The target was a DUF4332 domain-containing protein from unclassified Chloroflexota, and the sequence used may represent only one domain of it.

Target sequence: MDGLDRLPPRAGGSAAADVRIRALAVWPGLDRKKLARTCGDPVRVARLVERRTALPRESIIGILEGRS

The binder was an antibody Fv, whose heavy chain (HC) and light chain (LC) were each numbered sequentially.

Starting sequences: VH: EVQLVESGGGLIQPGGSLRLSCAASGLTFSESAFSWVRQAPGKGLEWVSVILDSSFILYADSVKGRFTISRDNSKNTLYLQMNSLRAEDTAVYYCARQDGPSVSWGQGTLVTVSS VL: DIQMTQSPSSLSASVGDRVTITCQASQDIDDSVNWYQQKPGKAPKLLIYDADKLETGVPSRFSGSGSGTDFTFTISSLQPEDIATYYCQQIYIMPLTFGQGTRLEIK

Backbone model:
């Protein structure tokens, strides 16, 4: 019902992985309406993720942006 | 319509290797996350691996170091290279496309590891 | 890893019965549970996502509830075609672990 195809595009959207797609890969239970409203801003997405993990925000943002 | 078709399963001796393929259609392959999930005969579902891209790949502990997940975006194909196979790896292997909480499944390919 | 303890392991019920299956998570996972139906020789089919949301095309006799650690899957009136094994899955964080399954049979 609330598939990824219903998320608004990222600002500057291109072939780059959408941080919302990455978030849902690790935390599939994220609220998709709230996730859509972040518009792919990594900080806004991280705020949603913080309640589902003990990871510090910096680590969450690293996962979302593909930093290892 | 999303379609996922697994292939490459078969009978192999312990210690052998197999490469599974999953051909995907009806989706934007390069933007999709993919998983392998397996099911031993008469048993439950076990998550094996997930890939987003080269910088985000995870494995179940039971297969880490022996299995390698990969994808070829030009062929819309997901792979699982299985090395050092053991009897406990005997299972039907499903590929799955994760779309948030929603999951599309293939029909599976059987891998049997037996002497 | 988050462990999902599903019960019962097997269940027999009559057509028209209300059927209840439970899963318990080893930690608080909010509403992050999926429920699947698997018929013999077939891939699992998603029925319920996010604990209580019905997947498109799934009959309304299927429902889910729960939050935190305790989750319930219900078939309000069992039909003959509901013979299957049912699985819960936590979708809170990787690895996305499954319950061991509940085999449902018709008396």
């Amino acid at each position: 019902m609330d598939g990824l195809d219903r998320l608004p595009p990222r600002a500057g959207g291109s072939a780059a992985a959408d941080v919302r797609i990455r978030a849902l890969a690790v935390w599939p239970g994220l609220d998709r309406k709230k996730l859509a409203r972040t518009c792919g801003d990594p900080v806004r997405v991280a705020r949603l993720v913080e309640r589902r993990t003990a990871l510090p925000r910096e680590s969450i943002i690293g996962i979302l942006e593909g930093r290892s | 319509e999303v379609q996922l078709v697994e292939s490459g399963g078969g009978l192999i001796q312990p210690g052998g290797s197999l490469r599974l393929s999953c051909a995907a259609s009806g989706l934007t392959f390069s933007e999709s996350a993919f998983s392998w999930v397996r099911q031993a005969p008469g048993k439950g579902l076990e998550w094996v691996s997930v890939i987003l891209d080269s910088s985000f790949i995870l494995y179940a502990d039971s297969v880490k170091g022996r299995f390698t997940i990969s994808r070829d975006n030009s062929k819309n194909t997901l792979y699982l290279q299985m090395n050092s196979l053991r009897a406990e790896d005997t299972a039907v292997y499903y590929c799955a496309r994760q779309d948030g909480p929603s999951v599309s499944w293939g029909q599976g390919t059987l891998v049997t590891v037996s002497s | 890893d988050i462990q999902m303890t599903q019960s019962p392991s097997s269940l027999s019920a009559s057509v028209g019965d209300r059927v209840t299956i439970t899963c318990q998570a080893s930690q608080d996972i909010d509403d992050s549970v999926n429920w699947y139906q698997q018929k013999p020789g077939k891939a699992p089919k998603l029925l319920i996502y996010d604990a209580d949301k019905l997947e498109t095309g799934v009959p309304s006799r299927f429902s889910g509830s729960g939050s935190g650690t305790d989750f319930t899957f219900t078939i309000s009136s069992l039909q003959p075609e509901d013979i299957a094994t049912y699985y819960c899955q936590q979708i809170y964080i990787m690895p996305l672990t499954f319950g061991q399954g509940t085999r449902l049979e018709i008396k």

The site spanned helices and loops of the target. It combined a largely nonpolar stretch, from L24 to G29, with several arginines, including R22, R32, R51 and R52, and with residues near the C-terminus. All structures and changes in binding were computed, and none was checked by experiment. Each variant was made from the best design so far, called the template, and compared with it. The first template was the starting Fv, which could not be placed on the target with confidence.

## Variant 1: HC D99E and LC S32F

The first variant lengthened an acidic side chain in CDR-H3 through HC D99E and put an aromatic ring into CDR-L1 through LC S32F. Neither original residue had contacts that could be assigned. Predicted affinity was lower, and the starting Fv remained the template. The binding mode was still uncertain, so it offered no explanation.

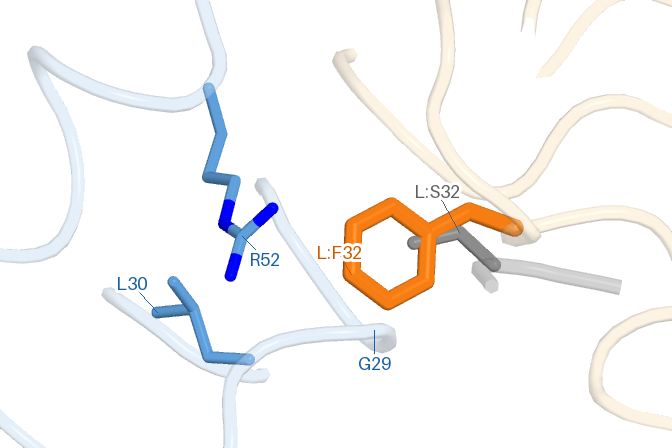
LC S32F near target G29, L30 and R52, with the old side chain in gray, the new one in orange and target residues in blue. In every panel, a dashed line is a polar contact in that particular model; the text counts only contacts that most of the models share.

## Variant 2: HC F56V

HC F56V exchanged a CDR-H2 phenylalanine, whose partners were likewise unknown, for a smaller, branched residue. The replacement lowered predicted affinity and was dropped. No reliable pose emerged, leaving the loss of nonpolar surface as only a possible cause.

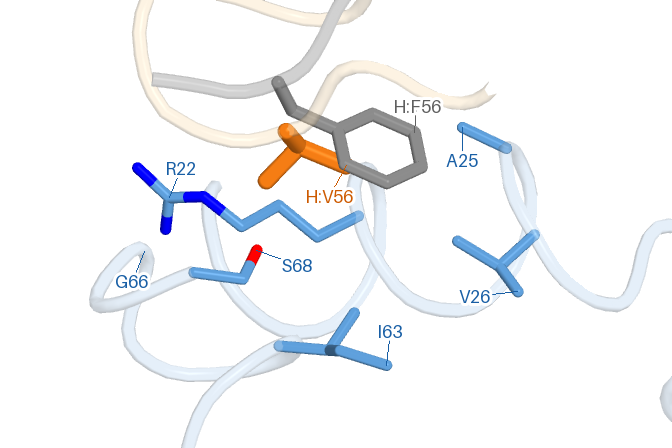
HC F56V with target R22, A25, V26, I63, G66 and S68.

## Variant 3: LC Y49M

In the framework beside CDR-L2, LC Y49M replaced a tyrosine of undetermined contacts with a flexible methionine. Predicted affinity was higher, and this variant became the template. The Fv could now be placed on the target, although LC M49 made no consistent contact with it. Any benefit was probably indirect, perhaps through the way neighboring loops settled.

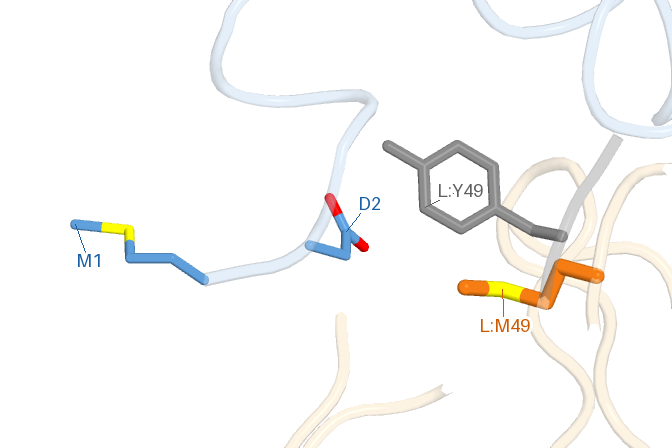
LC Y49M with target M1 and D2.

## Variant 4: LC M94P

LC M94, in CDR-L3, rested against target V26. With LC M94P, predicted affinity was higher, and the replacement was carried forward alongside LC Y49M. The proline kept the contact with target V26, while HC S55 gained one with target G66. Because proline restricts the backbone, it may have held the loop in a shape suited to the site.

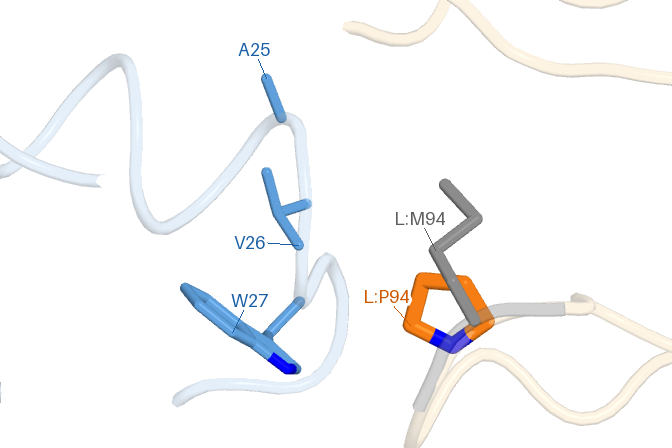
LC M94P beside target A25, V26 and W27.

## Variant 5: HC E31L and HC G100S

HC E31L removed the charge from a CDR-H1 residue lying against target I21, and HC G100S added a side chain where CDR-H3 grazed target L24 and P28. Together they gave a much lower predicted affinity and were discarded. The complex no longer had a dependable pose. Serine may have crowded a tight space or disfavored a backbone shape open to glycine, but the two replacements were not tested separately.

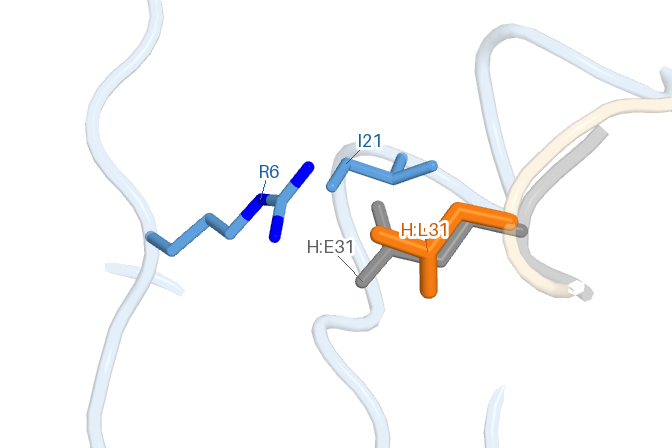
HC E31L laid onto the earlier design's pose, with target R6 and I21.

## Variant 6: HC D53W

HC D53 in CDR-H2 formed a salt bridge with target R22, and HC D53W put a large, neutral ring in its place. Predicted affinity was far lower, so the aspartate stayed. The variant could not be positioned reliably. Loss of the charge pair was a likely cause, possibly compounded by the bulk of tryptophan.

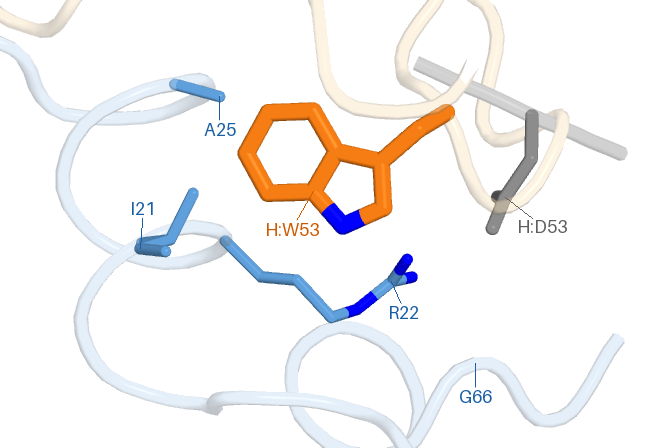
HC D53W laid onto the earlier design's pose, with target I21, R22, A25 and G66.

## Variant 7: HC P101Q

HC P101Q introduced a flexible, polar residue where a CDR-H3 proline had leaned on target R32. The result was a much lower predicted affinity, and the template was retained. With no trustworthy pose, new contacts could not be read. The proline may have supplied both a compact packing surface and a useful constraint on the loop.

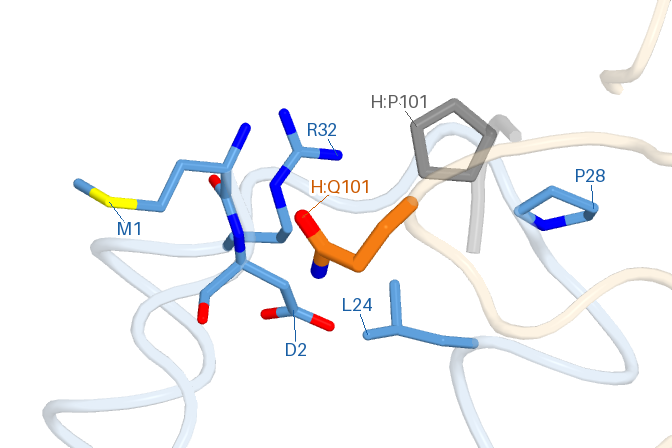
HC P101Q laid onto the earlier design's pose, with target M1, D2, L24, P28 and R32.

## Variant 8: HC D99G and LC Y92D

HC D99G removed a negative charge close to the similarly charged target D2. LC Y92D replaced a tyrosine that lay against target R52 and hydrogen-bonded to it through the binder's backbone. Predicted affinity was far lower for the pair, and neither was kept. The binding mode again became uncertain. Any relief of repulsion was apparently outweighed, whether by a looser CDR-H3, the change from ring to acid in CDR-L3, or both.

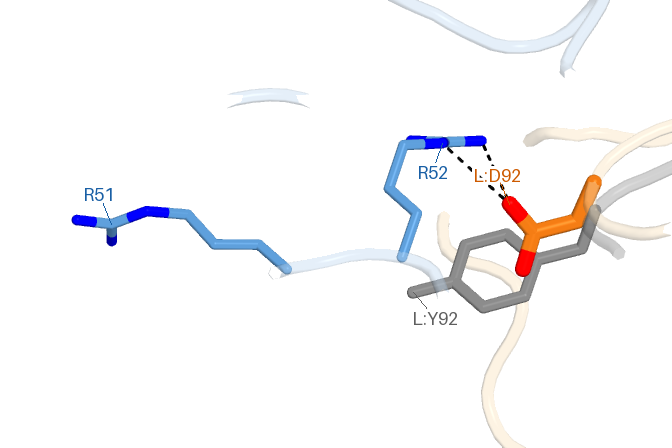
LC Y92D with target R51 and R52.

## Variant 9: LC I91M and LC I93T

LC I91M and LC I93T changed two isoleucines in CDR-L3. LC I91 had touched target P28 and G29, sharing a backbone-to-backbone hydrogen bond with the latter, while LC I93 had rested on target W27. Predicted affinity was much higher, and both replacements entered the template.

LC M91 kept the contact with target P28 and the bond to G29. LC T93 hydrogen-bonded to target W27 and to the backbone of target R52, against which it also packed, and LC D30 gained a salt bridge with target R51. Threonine is branched like isoleucine but carries a hydroxyl, which plausibly satisfied polar groups that a hydrocarbon could not. Its contribution could not, however, be separated from that of the methionine.

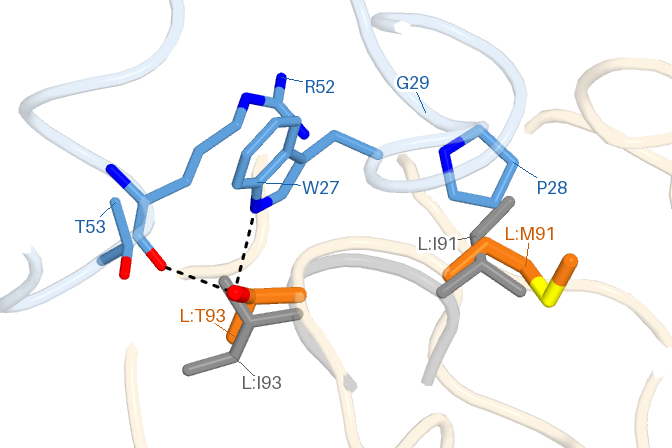
LC I91M and LC I93T with target W27, P28, G29, R52 and T53.

## Variant 10: HC S102R

HC S102R placed a long, positive side chain at a CDR-H3 position with no lasting target contact. Predicted affinity was essentially unchanged, and the template kept its serine. The arginine found no steady partner either, which suggested that this position lay outside the interface.

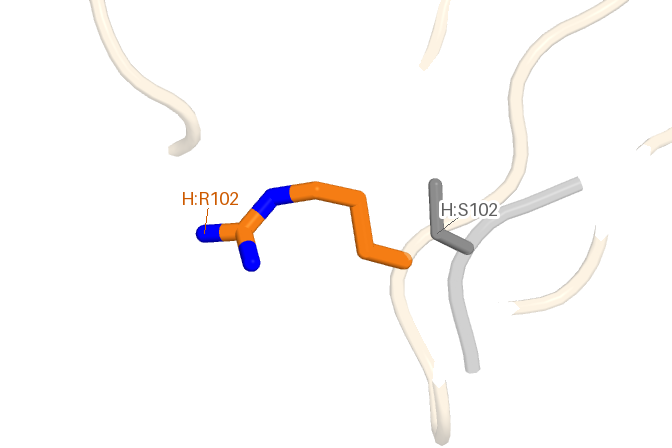
HC S102R, with no target residue near enough to be drawn.

## Variant 11: LC Y92E and LC T93E

LC Y92E and LC T93E put adjacent negative charges into CDR-L3. Both original residues had packed against and hydrogen-bonded to target R52, and the threonine had also bonded to target W27. This variant had a far lower predicted affinity and was set aside. No convincing pose remained. The nearby target arginines apparently did not make two acids adequate substitutes for the existing contacts.

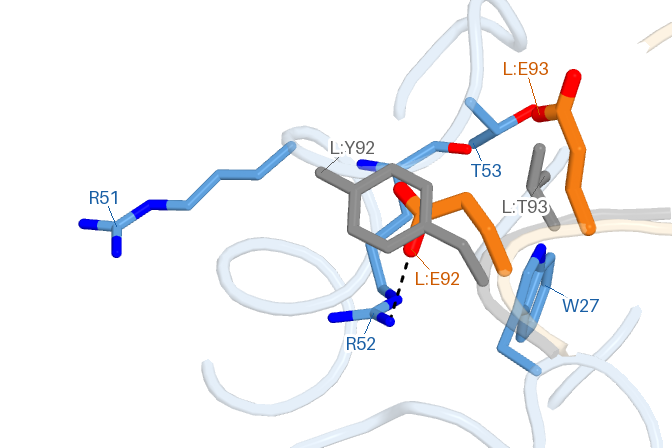
LC Y92E and LC T93E with target W27, R51, R52 and T53.

## Variant 12: LC Y92E

LC Y92E was next made alone, removing the ring that lay along target R52. Predicted affinity was much lower than that of the template, which stayed in place. The glutamate still touched target R52 and even formed a salt bridge with it, but the backbone hydrogen bond disappeared, and LC D30 lost its bridges to target R51 and R52. The new acid may have competed with LC D30 for the same basic patch, gaining one charge pair at the expense of a wider network.

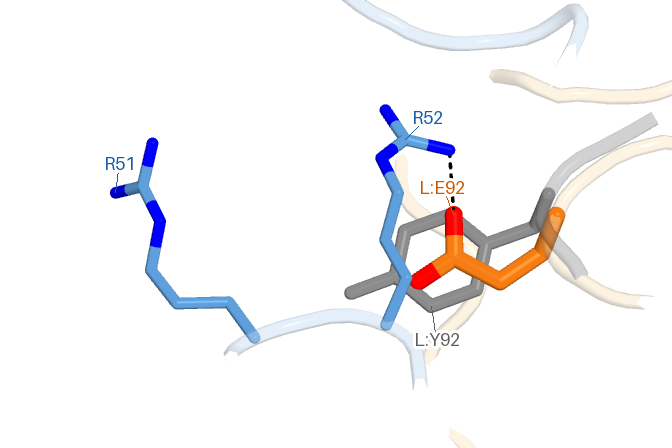
LC Y92E beside target R51 and R52.

## Variant 13: LC T93E

On its own, LC T93E replaced the threonine that bonded to target W27 and the backbone of target R52. It lowered predicted affinity and was not adopted. The glutamate lay against target W27 and T53 and hydrogen-bonded to the latter, but both original bonds were gone, as was the bridge from LC D30 to target R51. A short hydroxyl side chain seemed to fit here better than a longer acid, although glutamate cost less here than at LC position 92.

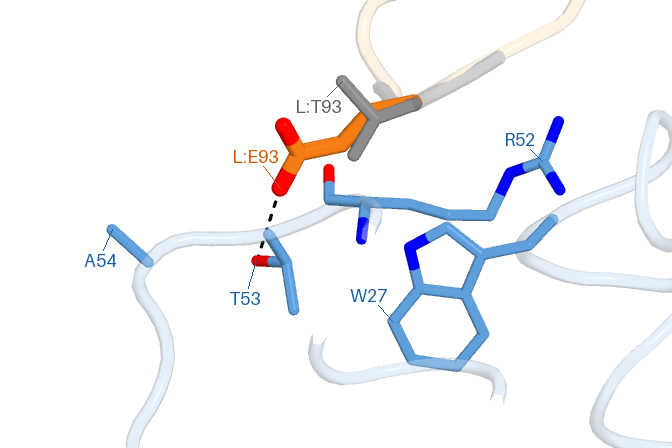
LC T93E with target W27, R52, T53 and A54.

## Variant 14: HC E31W and LC P94I

HC E31W enlarged a residue that only brushed target I21 in this template, and LC P94I replaced the proline resting on target V26. Predicted affinity was lower, so neither was carried forward. The tryptophan contacted target A17 and I21, while the isoleucine still touched target V26 and added a backbone-to-backbone hydrogen bond with it. The pose shifted, however, and hydrogen bonds were lost between HC S55 and target R22 and between LC T93 and the backbone of target R52. These losses may have outweighed the local gains, though neither replacement could be singled out.

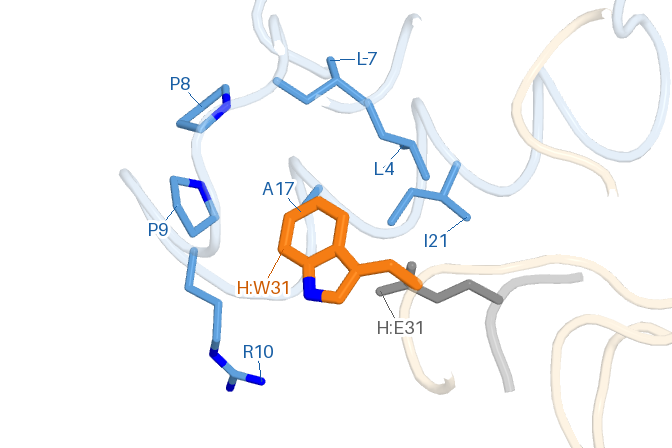
HC E31W with target residues including P8, P9, R10, A17 and I21.

## Variant 15: HC L52Y and HC S55L

HC L52Y and HC S55L enlarged two CDR-H2 residues. The leucine had lain against target R22 and A25, and the serine had hydrogen-bonded to target R22 and touched S68. Predicted affinity was far lower, and the template stood. HC Y52 contacted target I21 and R22, HC L55 met target G66, and HC F56 picked up a contact with target A25. Loss of the serine's hydrogen bond or crowding around target R22 could have been responsible, but the pairing left this unresolved.

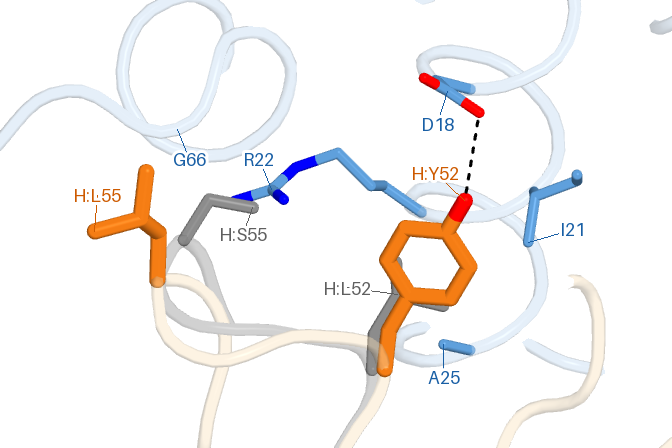
HC L52Y and HC S55L, with the old binder laid onto the new pose, near target D18, I21, R22, A25 and G66.

## The resulting design

The best design was variant 9, which carried LC Y49M, I91M, I93T and M94P. Its predicted affinity was much higher than that of the starting Fv, and its interface was modelled with moderate confidence.

Final sequences: VH: EVQLVESGGGLIQPGGSLRLSCAASGLTFSESAFSWVRQAPGKGLEWVSVILDSSFILYADSVKGRFTISRDNSKNTLYLQMNSLRAEDTAVYYCARQDGPSVSWGQGTLVTVSS VL: DIQMTQSPSSLSASVGDRVTITCQASQDIDDSVNWYQQKPGKAPKLLIMDADKLETGVPSRFSGSGSGTDFTFTISSLQPEDIATYYCQQMYTPPLTFGQGTRLEIK

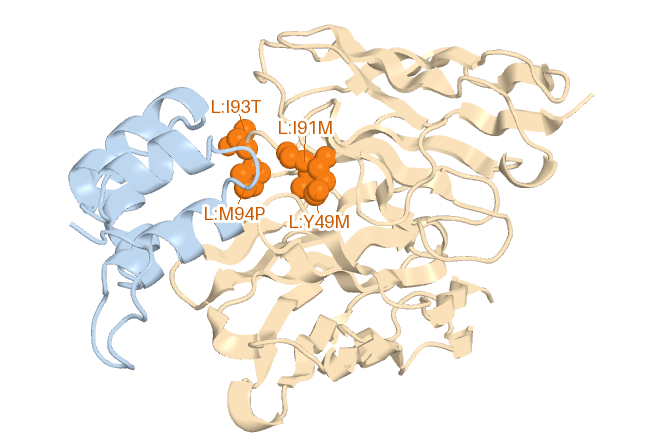
The whole final complex, with the target in pale blue, the binder in pale orange and side chains that differ from the start as orange spheres.

The predictions favored a binder that covered the target's nonpolar stretch with nonpolar side chains. HC A33 and L52 met target A25, HC F56 met target V26 and I63, LC P94 met target V26, and LC M91 and L96 met target P28. Hydrogen bonds from HC Q98 and LC M91 reached the target backbone at A25 and G29, respectively. Around these contacts, aspartates paired with target arginines: HC D53 with R22, LC D50 with R32, and LC D30 with R51 and R52.

In CDR-L3, the favored combination was methionine at LC 91, an aromatic ring at 92, a small hydroxyl side chain at 93 and proline at 94. The predictions also favored methionine at LC 49, keeping HC P101 against target R32, and keeping HC L52 and S55 together beside target R22. They disfavored acids at LC 92 or 93, bulkier residues around target R22, and valine in place of HC F56. Variants that gained new contacts while breaking established hydrogen bonds and salt bridges had lower predicted affinity, so the predictions favored preserving that polar network over adding charge or bulk.